The target was a plasmid stabilization system protein from Agathobacter, possibly just one domain of it, and the binder was a nanobody of 116 residues. All structures and binding effects described here were computed, and none was measured.

Target sequence: MKYNVDISPDAKKELNNYISGAMEFGSESVSKILDAFDECICILETTPNAGFDKLKYIPAKYKVIHLWKHYWMIFQIYEDEHCVKIDYVIDDRQNYGRFVH

Starting design: EVQLVESGGGQVETGGSLRLSCQASGSTFSIILMAWFRQRPGKEREFVATIFSTGDLTTYGSSVKGRFTISRDNAKSTVYLQMNSLKPEDTAVYYCYALQKGRRSWGQGTQVTVSS

Folding the sequences together gives this model.
């Protein structure tokens, strides 16, 4: 029943950058983004098809889940493999539509 | 589940160095990242450093950047925190943290005391 959740190299780099950015809001913000990420993983493992809002300029094959503040995770569901792949972690204030294929 | 055991804490004088170790056991292949947090007396727990499972993506808290280095040994499922140029304000209980899919694991902590 649980999906296997994989995180792409790009998503890892982006998450790492946003962990660094979160420290501008204080050290406690790093704990909050990590907790939010863990909570998102739990949702994606169990109910990845739940109604998630789409962001502008995101190709229709992707689904999105809110991570923390302005950050979102962009993922695909591969039902044959029972797998969710997180392809990107984006900041909704940036021009993310140009690099998400 | 993952179990985390910290070691390497102790007393050291200002300017000294210590190396903390955190050994993970159990289902360690699912670990996404590991981190160190610390709790100073009378303060909230605060972030120190994080490292992704690949070992090439690290982040440091501003108060320790340039003095502390997080690293990992892939073969031993162990994460290290090299602490150099220690200050009395670094006195804290240091906690190891591991994030795996849908679960968080904390160690019991190791005391670091930096004397002037």
């Amino acid at each position: 029943m649980k999906y296997n959740v994989d995180i792409s190299p790009d998503a890892k780099k982006e998450l790492n950058n946003y962990i660094s950015g979160a420290m501008e809001f204080g050290s406690e913000s790093v704990s909050k983004i990590l907790d939010a990420f863990d909570e998102c993983i739990c949702i994606l493992e169990t109910t990845p098809n739940a109604g998630f809002d789409k962001l502008k300029y995101i190709p229709a094959k992707y689904k999105v889940i809110h991570l923390w503040k302005h950050y979102w995770m962009i993922f695909q569901i591969y039902e044959d493999e029972h797998c969710v792949k997180i392809d990107y972690v984006i900041d909704d204030r940036q021009n993310y539509g140009r690099f998400v294929h | 589940e993952v179990q985390l055991v910290e070691s390497g804490g102790g007393q050291v004088e200002t300017g000294g160095s210590l190396r903390l170790s955190c050994q993970a056991s159990g289902s360690t292949f699912s670990i996404i990242l590991m981190a160190w947090f610390r709790q100073r007396p009378g303060k909230e727990r605060e972030f120190v450093a994080t490292i992704f499972s690949t070992g090439d993506l690290t982040t440091y808290g501003s108060s320790v950047k340039g003095r502390f280095t997080i690293s990992r040994d892939n073969a031993k499922s162990t994460v290290y925190l090299q602490m150099n140029s220690l200050k009395p304000e670094d006195t804290a209980v240091y906690y190891c943290y591991a994030l795996q899919k849908g679960r968080r694991s904390w160690g019991q902590g190791t005391q670091v005391t930096v004397s002037s």

Residues are numbered sequentially along each chain, not by an antibody scheme. The nanobody sat across a mostly helical surface. Its CDR2 residues Phe52, Leu57 and Thr59 covered the target helix from Lys12 to Met23, while framework Phe47 met target Met23, Ser27 and Val30. Binder Leu33, Phe37 and Tyr97 gathered around target Leu34, and CDR1 Ile32 touched target Ile7 and Phe37. In CDR3, Leu99 lay against target Phe37 and Asp38, Lys101 reached the strand at Asn4 and Val5, and Arg104 formed salt bridges with Asp35 and Asp38.

## Variant 1: S53D

The first mutation evaluated was S53D, and the result was predicted to bind far more tightly than the starting design. Ser53 in CDR2 had no lasting contact with the target, whereas aspartate formed a salt bridge with target Lys12. That charge pairing probably explained the gain. Binder Phe52 also reached target Ile19, although Ile32 lost target Phe37. This variant became the working design.

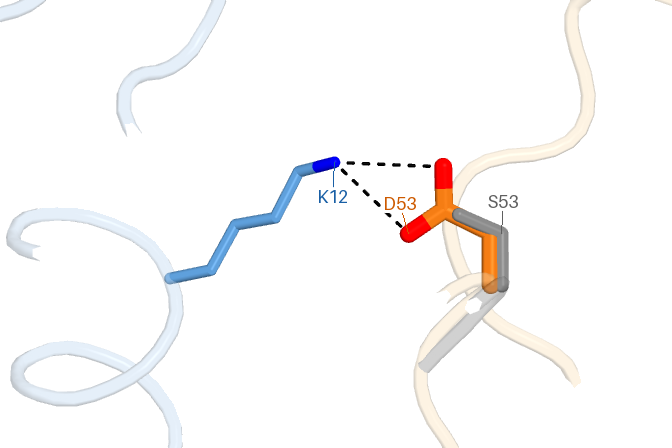
S53D beside target Lys12, with the old side chain gray, the new one orange and target residues blue, as in all the close-ups. Throughout, dashed lines are the polar contacts of just the one model drawn; the text goes by what most predictions agree on, which may be fewer bonds.

## Variant 2: F52E/D53R/T58R/T59R

Judged against the working design, F52E/D53R/T58R/T59R conferred greatly diminished predicted binding. No reliable pose emerged, so the new contacts were unknown. These CDR2 mutations replaced a packing ring with an acid, put a positive charge where aspartate had paired with target Lys12, and swapped small threonines near target Asn16 for long arginines. Any of them could have contributed, and none was kept.

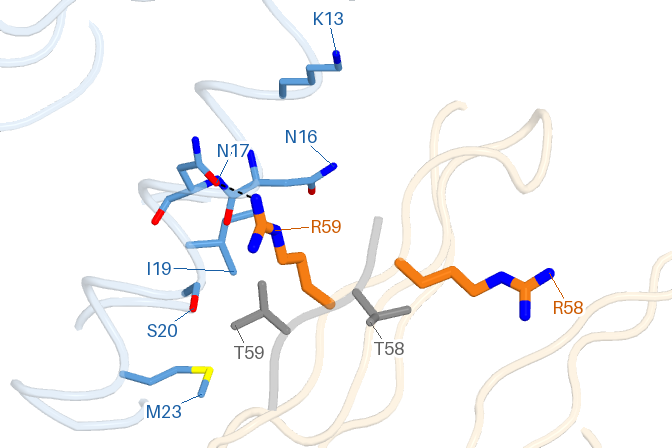
T59R and T58R with target Lys13, Asn16, Asn17, Ile19, Ser20 and Met23.

## Variant 3: D53P

D53P yielded a binder expected to grip the target far less firmly than the working design. It could not be placed with confidence. Proline cannot form the salt bridge to target Lys12, and its rigid backbone may also have distorted CDR2. Asp53 stayed.

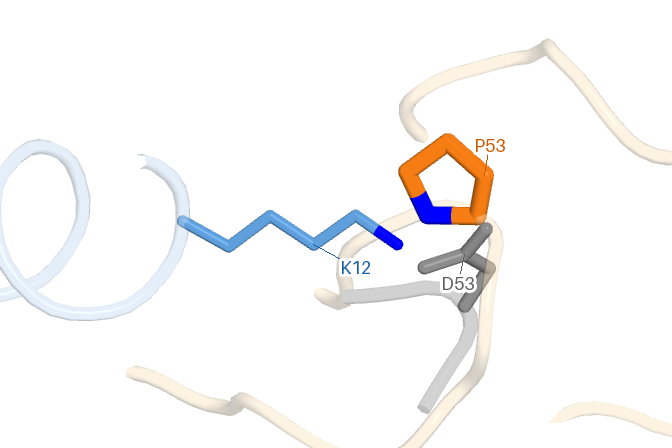
D53P beside target Lys12.

## Variant 4: L57H

Next came L57H, and the resulting nanobody was modelled as a much looser binder than the working design. Leu57 in CDR2 had rested against target Lys12, Lys13 and Asn16, but histidine kept only Asn16. Lysine has a long hydrocarbon stem beneath its charge, which leucine probably covered better than a polar ring could. The mutation was dropped.

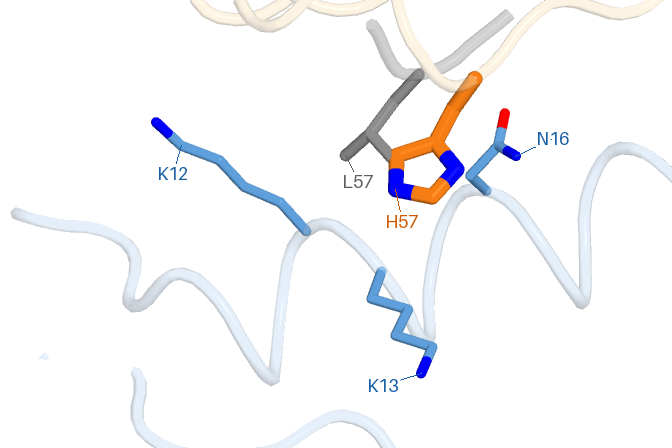
L57H with target Lys12, Lys13 and Asn16.

## Variant 5: L57G

Against the working design, L57G sharply reduced predicted binding. With no side chain, the position lost both target lysines and only grazed Asn16. Farther away, binder Arg103 lost its backbone hydrogen bond to target Asp38. Together with the histidine result, this suggested that leucine's nonpolar bulk mattered, and Leu57 was retained.

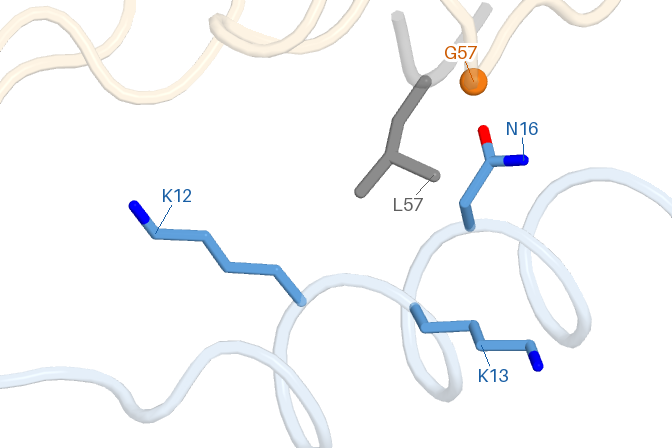
L57G with target Lys12, Lys13 and Asn16.

## Variant 6: F52M/L99I/G102S

F52M/L99I/G102S gave a binder predicted to hold the target less firmly than the working design. Phe52 had spanned target Lys12, Leu15, Asn16 and Ile19, while methionine kept only Lys12. In CDR3, Ile99 added target Leu34 to the leucine's contacts, but Ser102 gave up glycine's backbone hydrogen bond to target Asp38. Binder Lys101 and Arg103 also lost hydrogen bonds. Losing the ring was a plausible cause, though not an isolated one. The set was discarded.

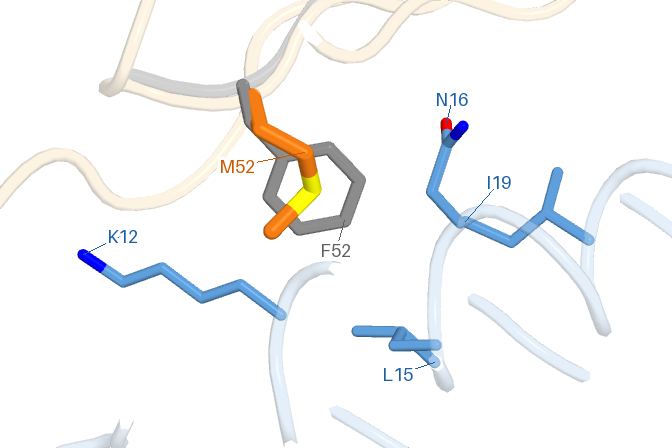
F52M with target Lys12, Leu15, Asn16 and Ile19.

## Variant 7: T50L/L57E/T59M/R103N

The combination under evaluation was T50L/L57E/T59M/R103N, and its computed binding was far weaker than the working design's. Glu57 still touched target Lys12 and Lys13 but lost Asn16. Met59 added packing on target Asn16 and Met23 while forfeiting threonine's hydrogen bonds to Asn16 and Ser20. Leu50 only brushed target Ile19, where threonine had packed, and Asn103 lost the backbone bond to target Asp38. Binder Thr54 and Asp56 gained polar contacts with target Lys12, which apparently did not compensate. Nothing was carried forward.

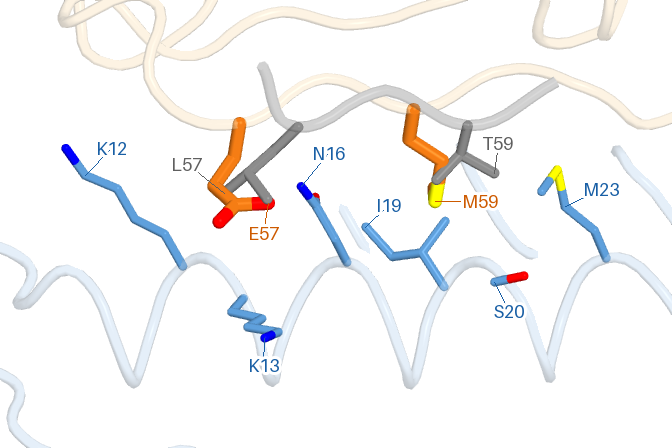
T59M and L57E with target Lys12, Lys13, Asn16, Ile19, Ser20 and Met23.

## Variant 8: F52L/K101R/G102T

Relative to the working design, F52L/K101R/G102T conferred much poorer predicted binding. Leu52 kept target Lys12 and Asn16 but missed the hydrophobic Leu15 and Ile19. Arg101 hydrogen-bonded to target Asn4 and Val5 but lacked the salt bridge lysine had made with Asp6. Thr102 traded a backbone bond to target Asp38 for packing on Glu45. With losses in both CDR2 and CDR3, the cause could not be singled out, and the working design stood.

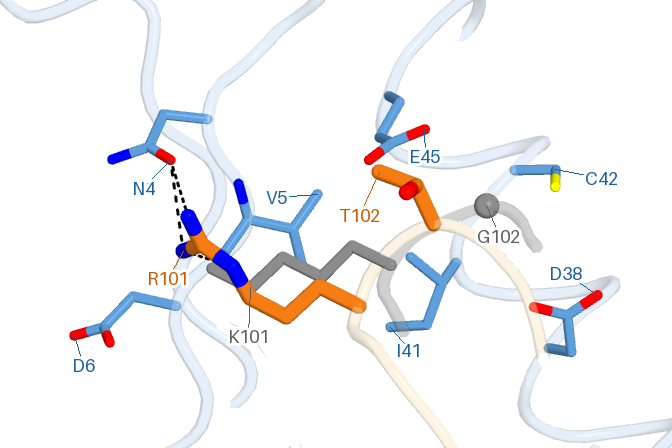
K101R and G102T with target Asn4, Val5, Asp6, Asp38, Ile41, Cys42 and Glu45.

## Variant 9: L33V/T58Y/Q100R/R104E

L33V/T58Y/Q100R/R104E produced a nanobody expected to grip far more weakly than the working design. Glu104 placed a negative charge near target Asp35 and Asp38, probably turning arginine's attraction into repulsion. The shorter Val33 no longer reached target Leu34, Tyr58 lost the backbone hydrogen bond to target Asn16, and Arg100 found no stable partner. Binder Lys101 also lost its bonds to target Val5 and Asp6. All four mutations were set aside.

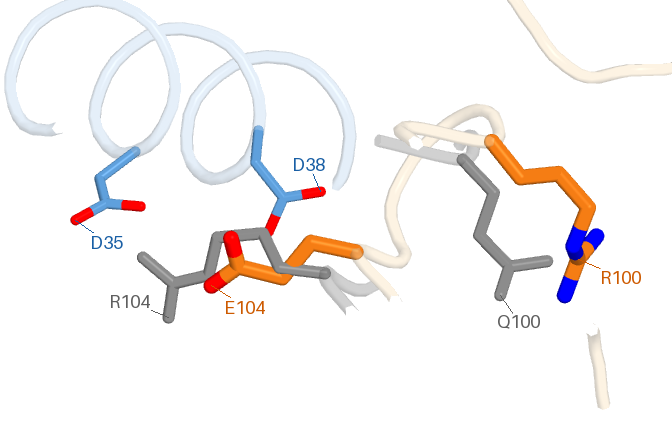
R104E and Q100R with target Asp35 and Asp38.

## Variant 10: F29S/Q100G/R104Q

When F29S/Q100G/R104Q was evaluated, the result was a tighter predicted binder than the working design. Gln104 replaced arginine's salt bridges with a hydrogen bond to target Asp35 and still lay against Asp38, so a positive charge seemed dispensable there. Position 29 in CDR1 had no persistent target contact before or after, and position 100 only skimmed target Asp38. Elsewhere, binder Ile32 regained target Phe37 and Lys101 bonded to target Asn4. These contacts did not reveal which mutation helped. All three entered the working design.

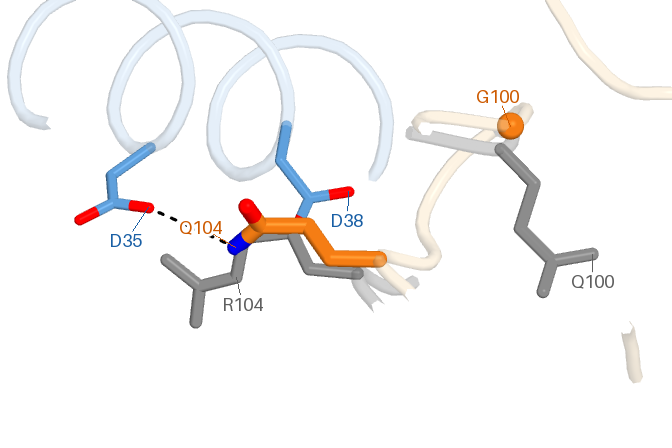
R104Q and Q100G with target Asp35 and Asp38.

## Variant 11: T59L/R103E/Q104K

Judged against the updated working design, T59L/R103E/Q104K diminished predicted binding. Leu59 extended to target Met23 but lost threonine's hydrogen bond to Asn16. Nearby, binder Phe52 lost target Ile19 and Thr58 lost its backbone bond to target Asn16, perhaps because the larger side chain shifted CDR2. Glu103 kept the backbone bond to target Asp38, and Lys104 formed a salt bridge with target Asp35. Despite that charge pair, the set was not adopted.

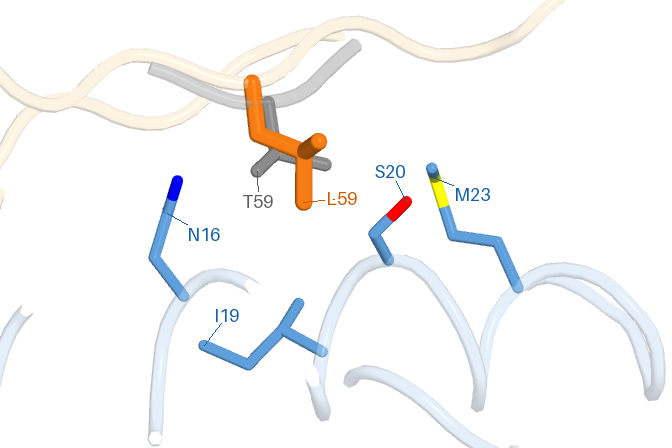
T59L with target Asn16, Ile19, Ser20 and Met23.

## Variant 12: T50G/F52P/L57V/L99Y

T50G/F52P/L57V/L99Y yielded a binder modelled to hold the target far less firmly than the working design. Its placement was too uncertain to read contacts. Thr50 had touched the target only lightly, but the other mutations shrank the main CDR2 packing residues and put a larger ring where Leu99 had met target Phe37 and Asp38. A poorer fit at several sites seemed likely, and the variant was dropped.

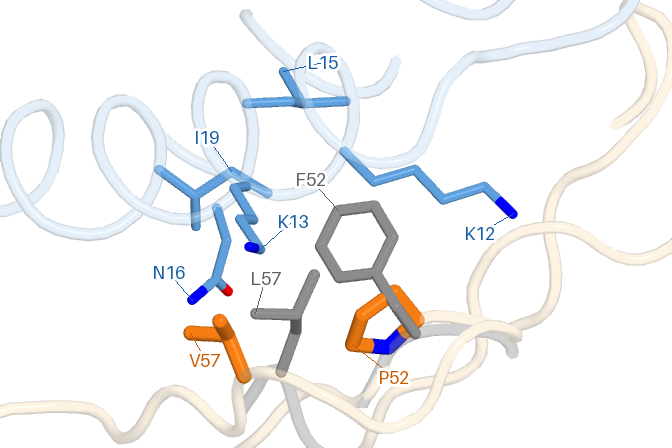
F52P and L57V with target Lys12, Lys13, Leu15, Asn16 and Ile19, the variant laid onto the earlier design's pose.

## Variant 13: F52S

F52S was evaluated alone, and the resulting binder was predicted to be far looser than the working design. Serine kept target Asn16 but lost Lys12, Leu15 and Ile19. Binder Leu57 also came off both target lysines, and Phe47 lost its backbone bond to target Ser27, although Thr59 gained a hydrogen bond to target Ser20. The ring therefore appeared both to cover a hydrophobic patch and to help seat its neighbours. Phe52 stayed.

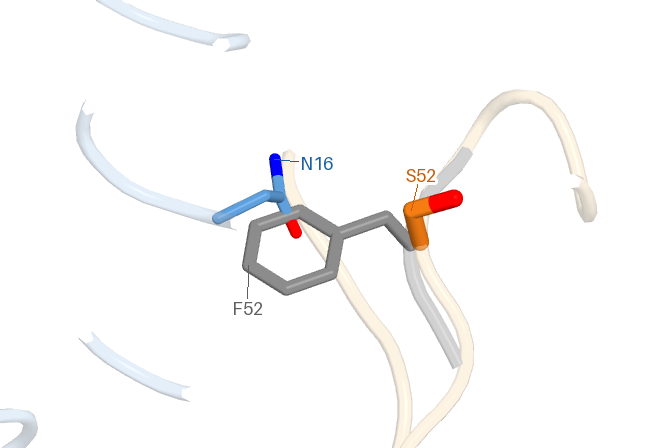
F52S beside target Asn16, with the old binder laid onto the new pose.

## Variant 14: T59V/L99I/G102S/R103G

Compared with the working design, T59V/L99I/G102S/R103G conferred improved predicted binding. Val59, close to threonine in shape, kept the packing on target Ile19 and Ser20 without the hydrogen bond to Asn16. Ile99 again added target Leu34. Ser102 lost glycine's faint contacts, and Gly103 gave up the backbone bond to target Asp38. Binder Gln104 now made such a bond, while losing its own to target Asp35.

Better nonpolar packing may have outweighed the lost hydrogen bonds, but no mutation could be credited individually. L99I and G102S had also appeared in variant 6, which strengthened the suspicion of F52M there. All four mutations joined the working design.

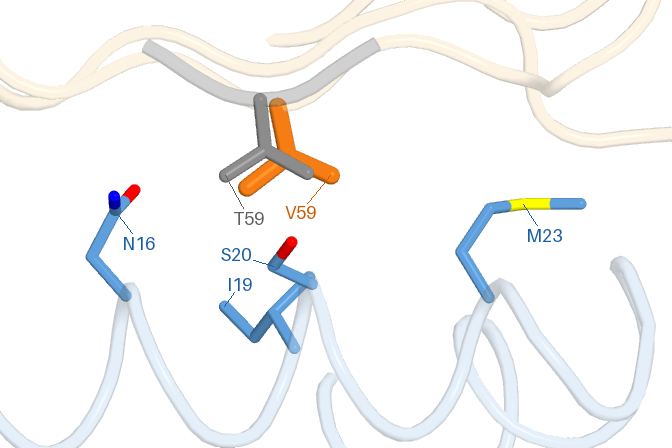
T59V with target Asn16, Ile19, Ser20 and Met23.

## Variant 15: F52K/I99N/G100S

F52K/I99N/G100S gave a nanobody expected to grip much less firmly than the working design. No dependable pose was found. Lys52 would bring a positive charge beside target Lys12 and the nonpolar Leu15 and Ile19, while Asn99 would offer a polar amide to target Leu34 and Phe37. Both seemed poor matches, whereas Gly100 had had little contact to lose. None was retained.

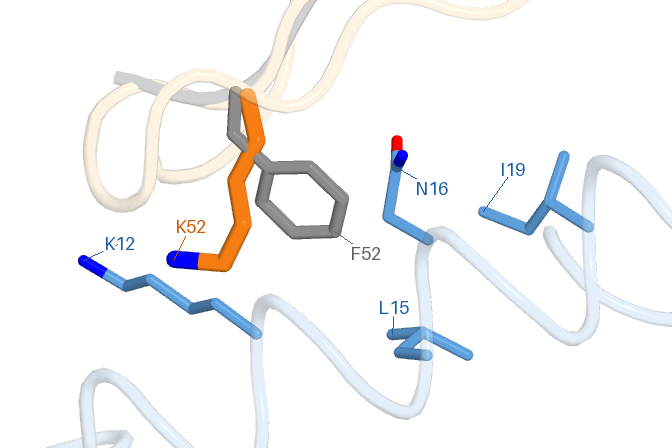
F52K with target Lys12, Leu15, Asn16 and Ile19, the variant laid onto the earlier design's pose.

## Variant 16: L33A/T50S/T58E/Y97M

With L33A/T50S/T58E/Y97M under evaluation, the computed result was a far looser binder than the working design. The bound arrangement was again uncertain. Leu33 had packed against target Leu34, which alanine was probably too short to reach, as valine had been. The other replaced residues had made only glancing contacts, so the interface offered little further explanation. The working design was unchanged.

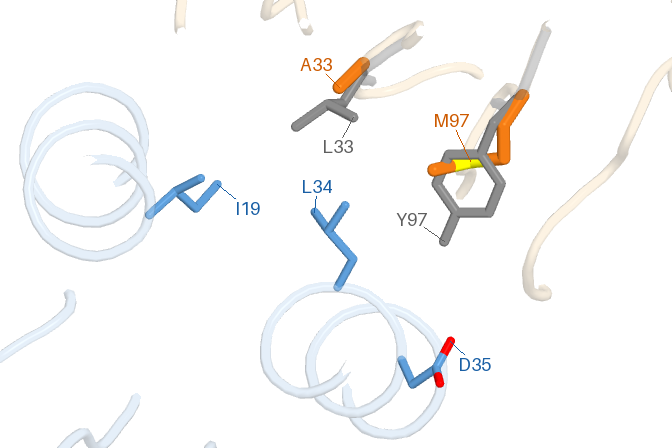
L33A and Y97M with target Ile19, Leu34 and Asp35, the variant laid onto the earlier design's pose.

## Variant 17: F52Y/D53G/L57F/Y97L

Set against the working design, F52Y/D53G/L57F/Y97L greatly weakened predicted binding. No trustworthy pose was obtained. Gly53 removed the charge that had paired with target Lys12, and the larger side chains at 52 and 57 may have crowded that helix. Tyr97 had only skirted target Leu34 and Asp35. These mutations were not carried forward.

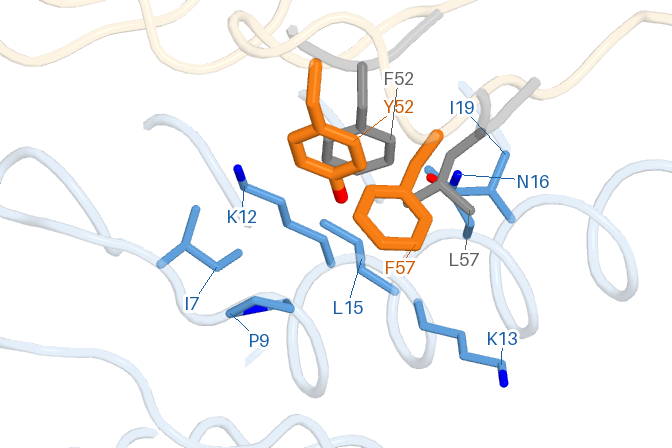
F52Y and L57F with target Ile7, Pro9, Lys12, Lys13, Leu15, Asn16 and Ile19.

## Variant 18: F52Y

F52Y alone yielded a binder predicted to grip the target far less firmly than the working design. Tyrosine kept target Lys12 and Asn16 and added a hydrogen bond to the Asn16 backbone, but it lost Leu15 and Ile19. Binder Gln104 also exchanged its bond to target Asp38 for one to Asp35. Accommodating the hydroxyl probably drew the ring away from the hydrophobic patch. Phe52 was kept.

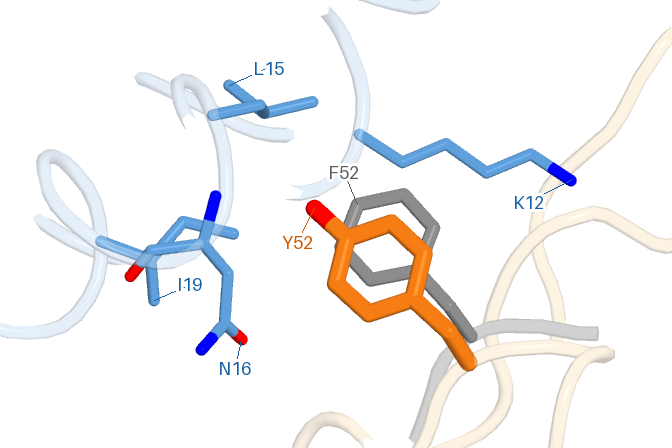
F52Y with target Lys12, Leu15, Asn16 and Ile19.

## The final design

The best design overall was variant 14, carrying F29S/S53D/T59V/L99I/Q100G/G102S/R103G/R104Q. It was predicted to bind far better than the starting design, and its interface was modelled with confidence.

Final design: EVQLVESGGGQVETGGSLRLSCQASGSTSSIILMAWFRQRPGKEREFVATIFDTGDLTVYGSSVKGRFTISRDNAKSTVYLQMNSLKPEDTAVYYCYAIGKSGQSWGQGTQVTVSS

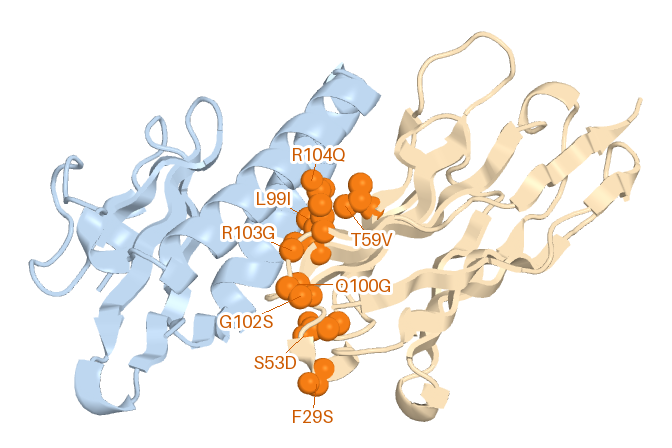
The whole final complex, with the target pale blue, the binder pale orange and the side chains that differ from the start as orange spheres.

The predictions most clearly favored three CDR2 side chains: phenylalanine at 52 over target Leu15 and Ile19, aspartate at 53 paired with target Lys12, and leucine at 57 along target Lys12, Lys13 and Asn16. Every variant that replaced any of them had weaker predicted binding, even the conservative F52Y.

Evidence elsewhere came from combined mutations and was less direct. It favored compact valine or threonine at 59, leucine at 33 against target Leu34, and isoleucine or leucine at 99 against target Phe37. Lys101 suited the target strand near Asn4, and neutral Gln104 served beside target Asp38. Binder Ile32, Phe37 and Phe47 contributed nonpolar packing but were never varied.

The predictions argued against small or polar residues at 52 and 57, proline at 53 and, more tentatively, long side chains at 59 or an acid at 104 facing the target's aspartates. Above all, they favored keeping the hydrophobic contacts intact and adding complementary charge beside them.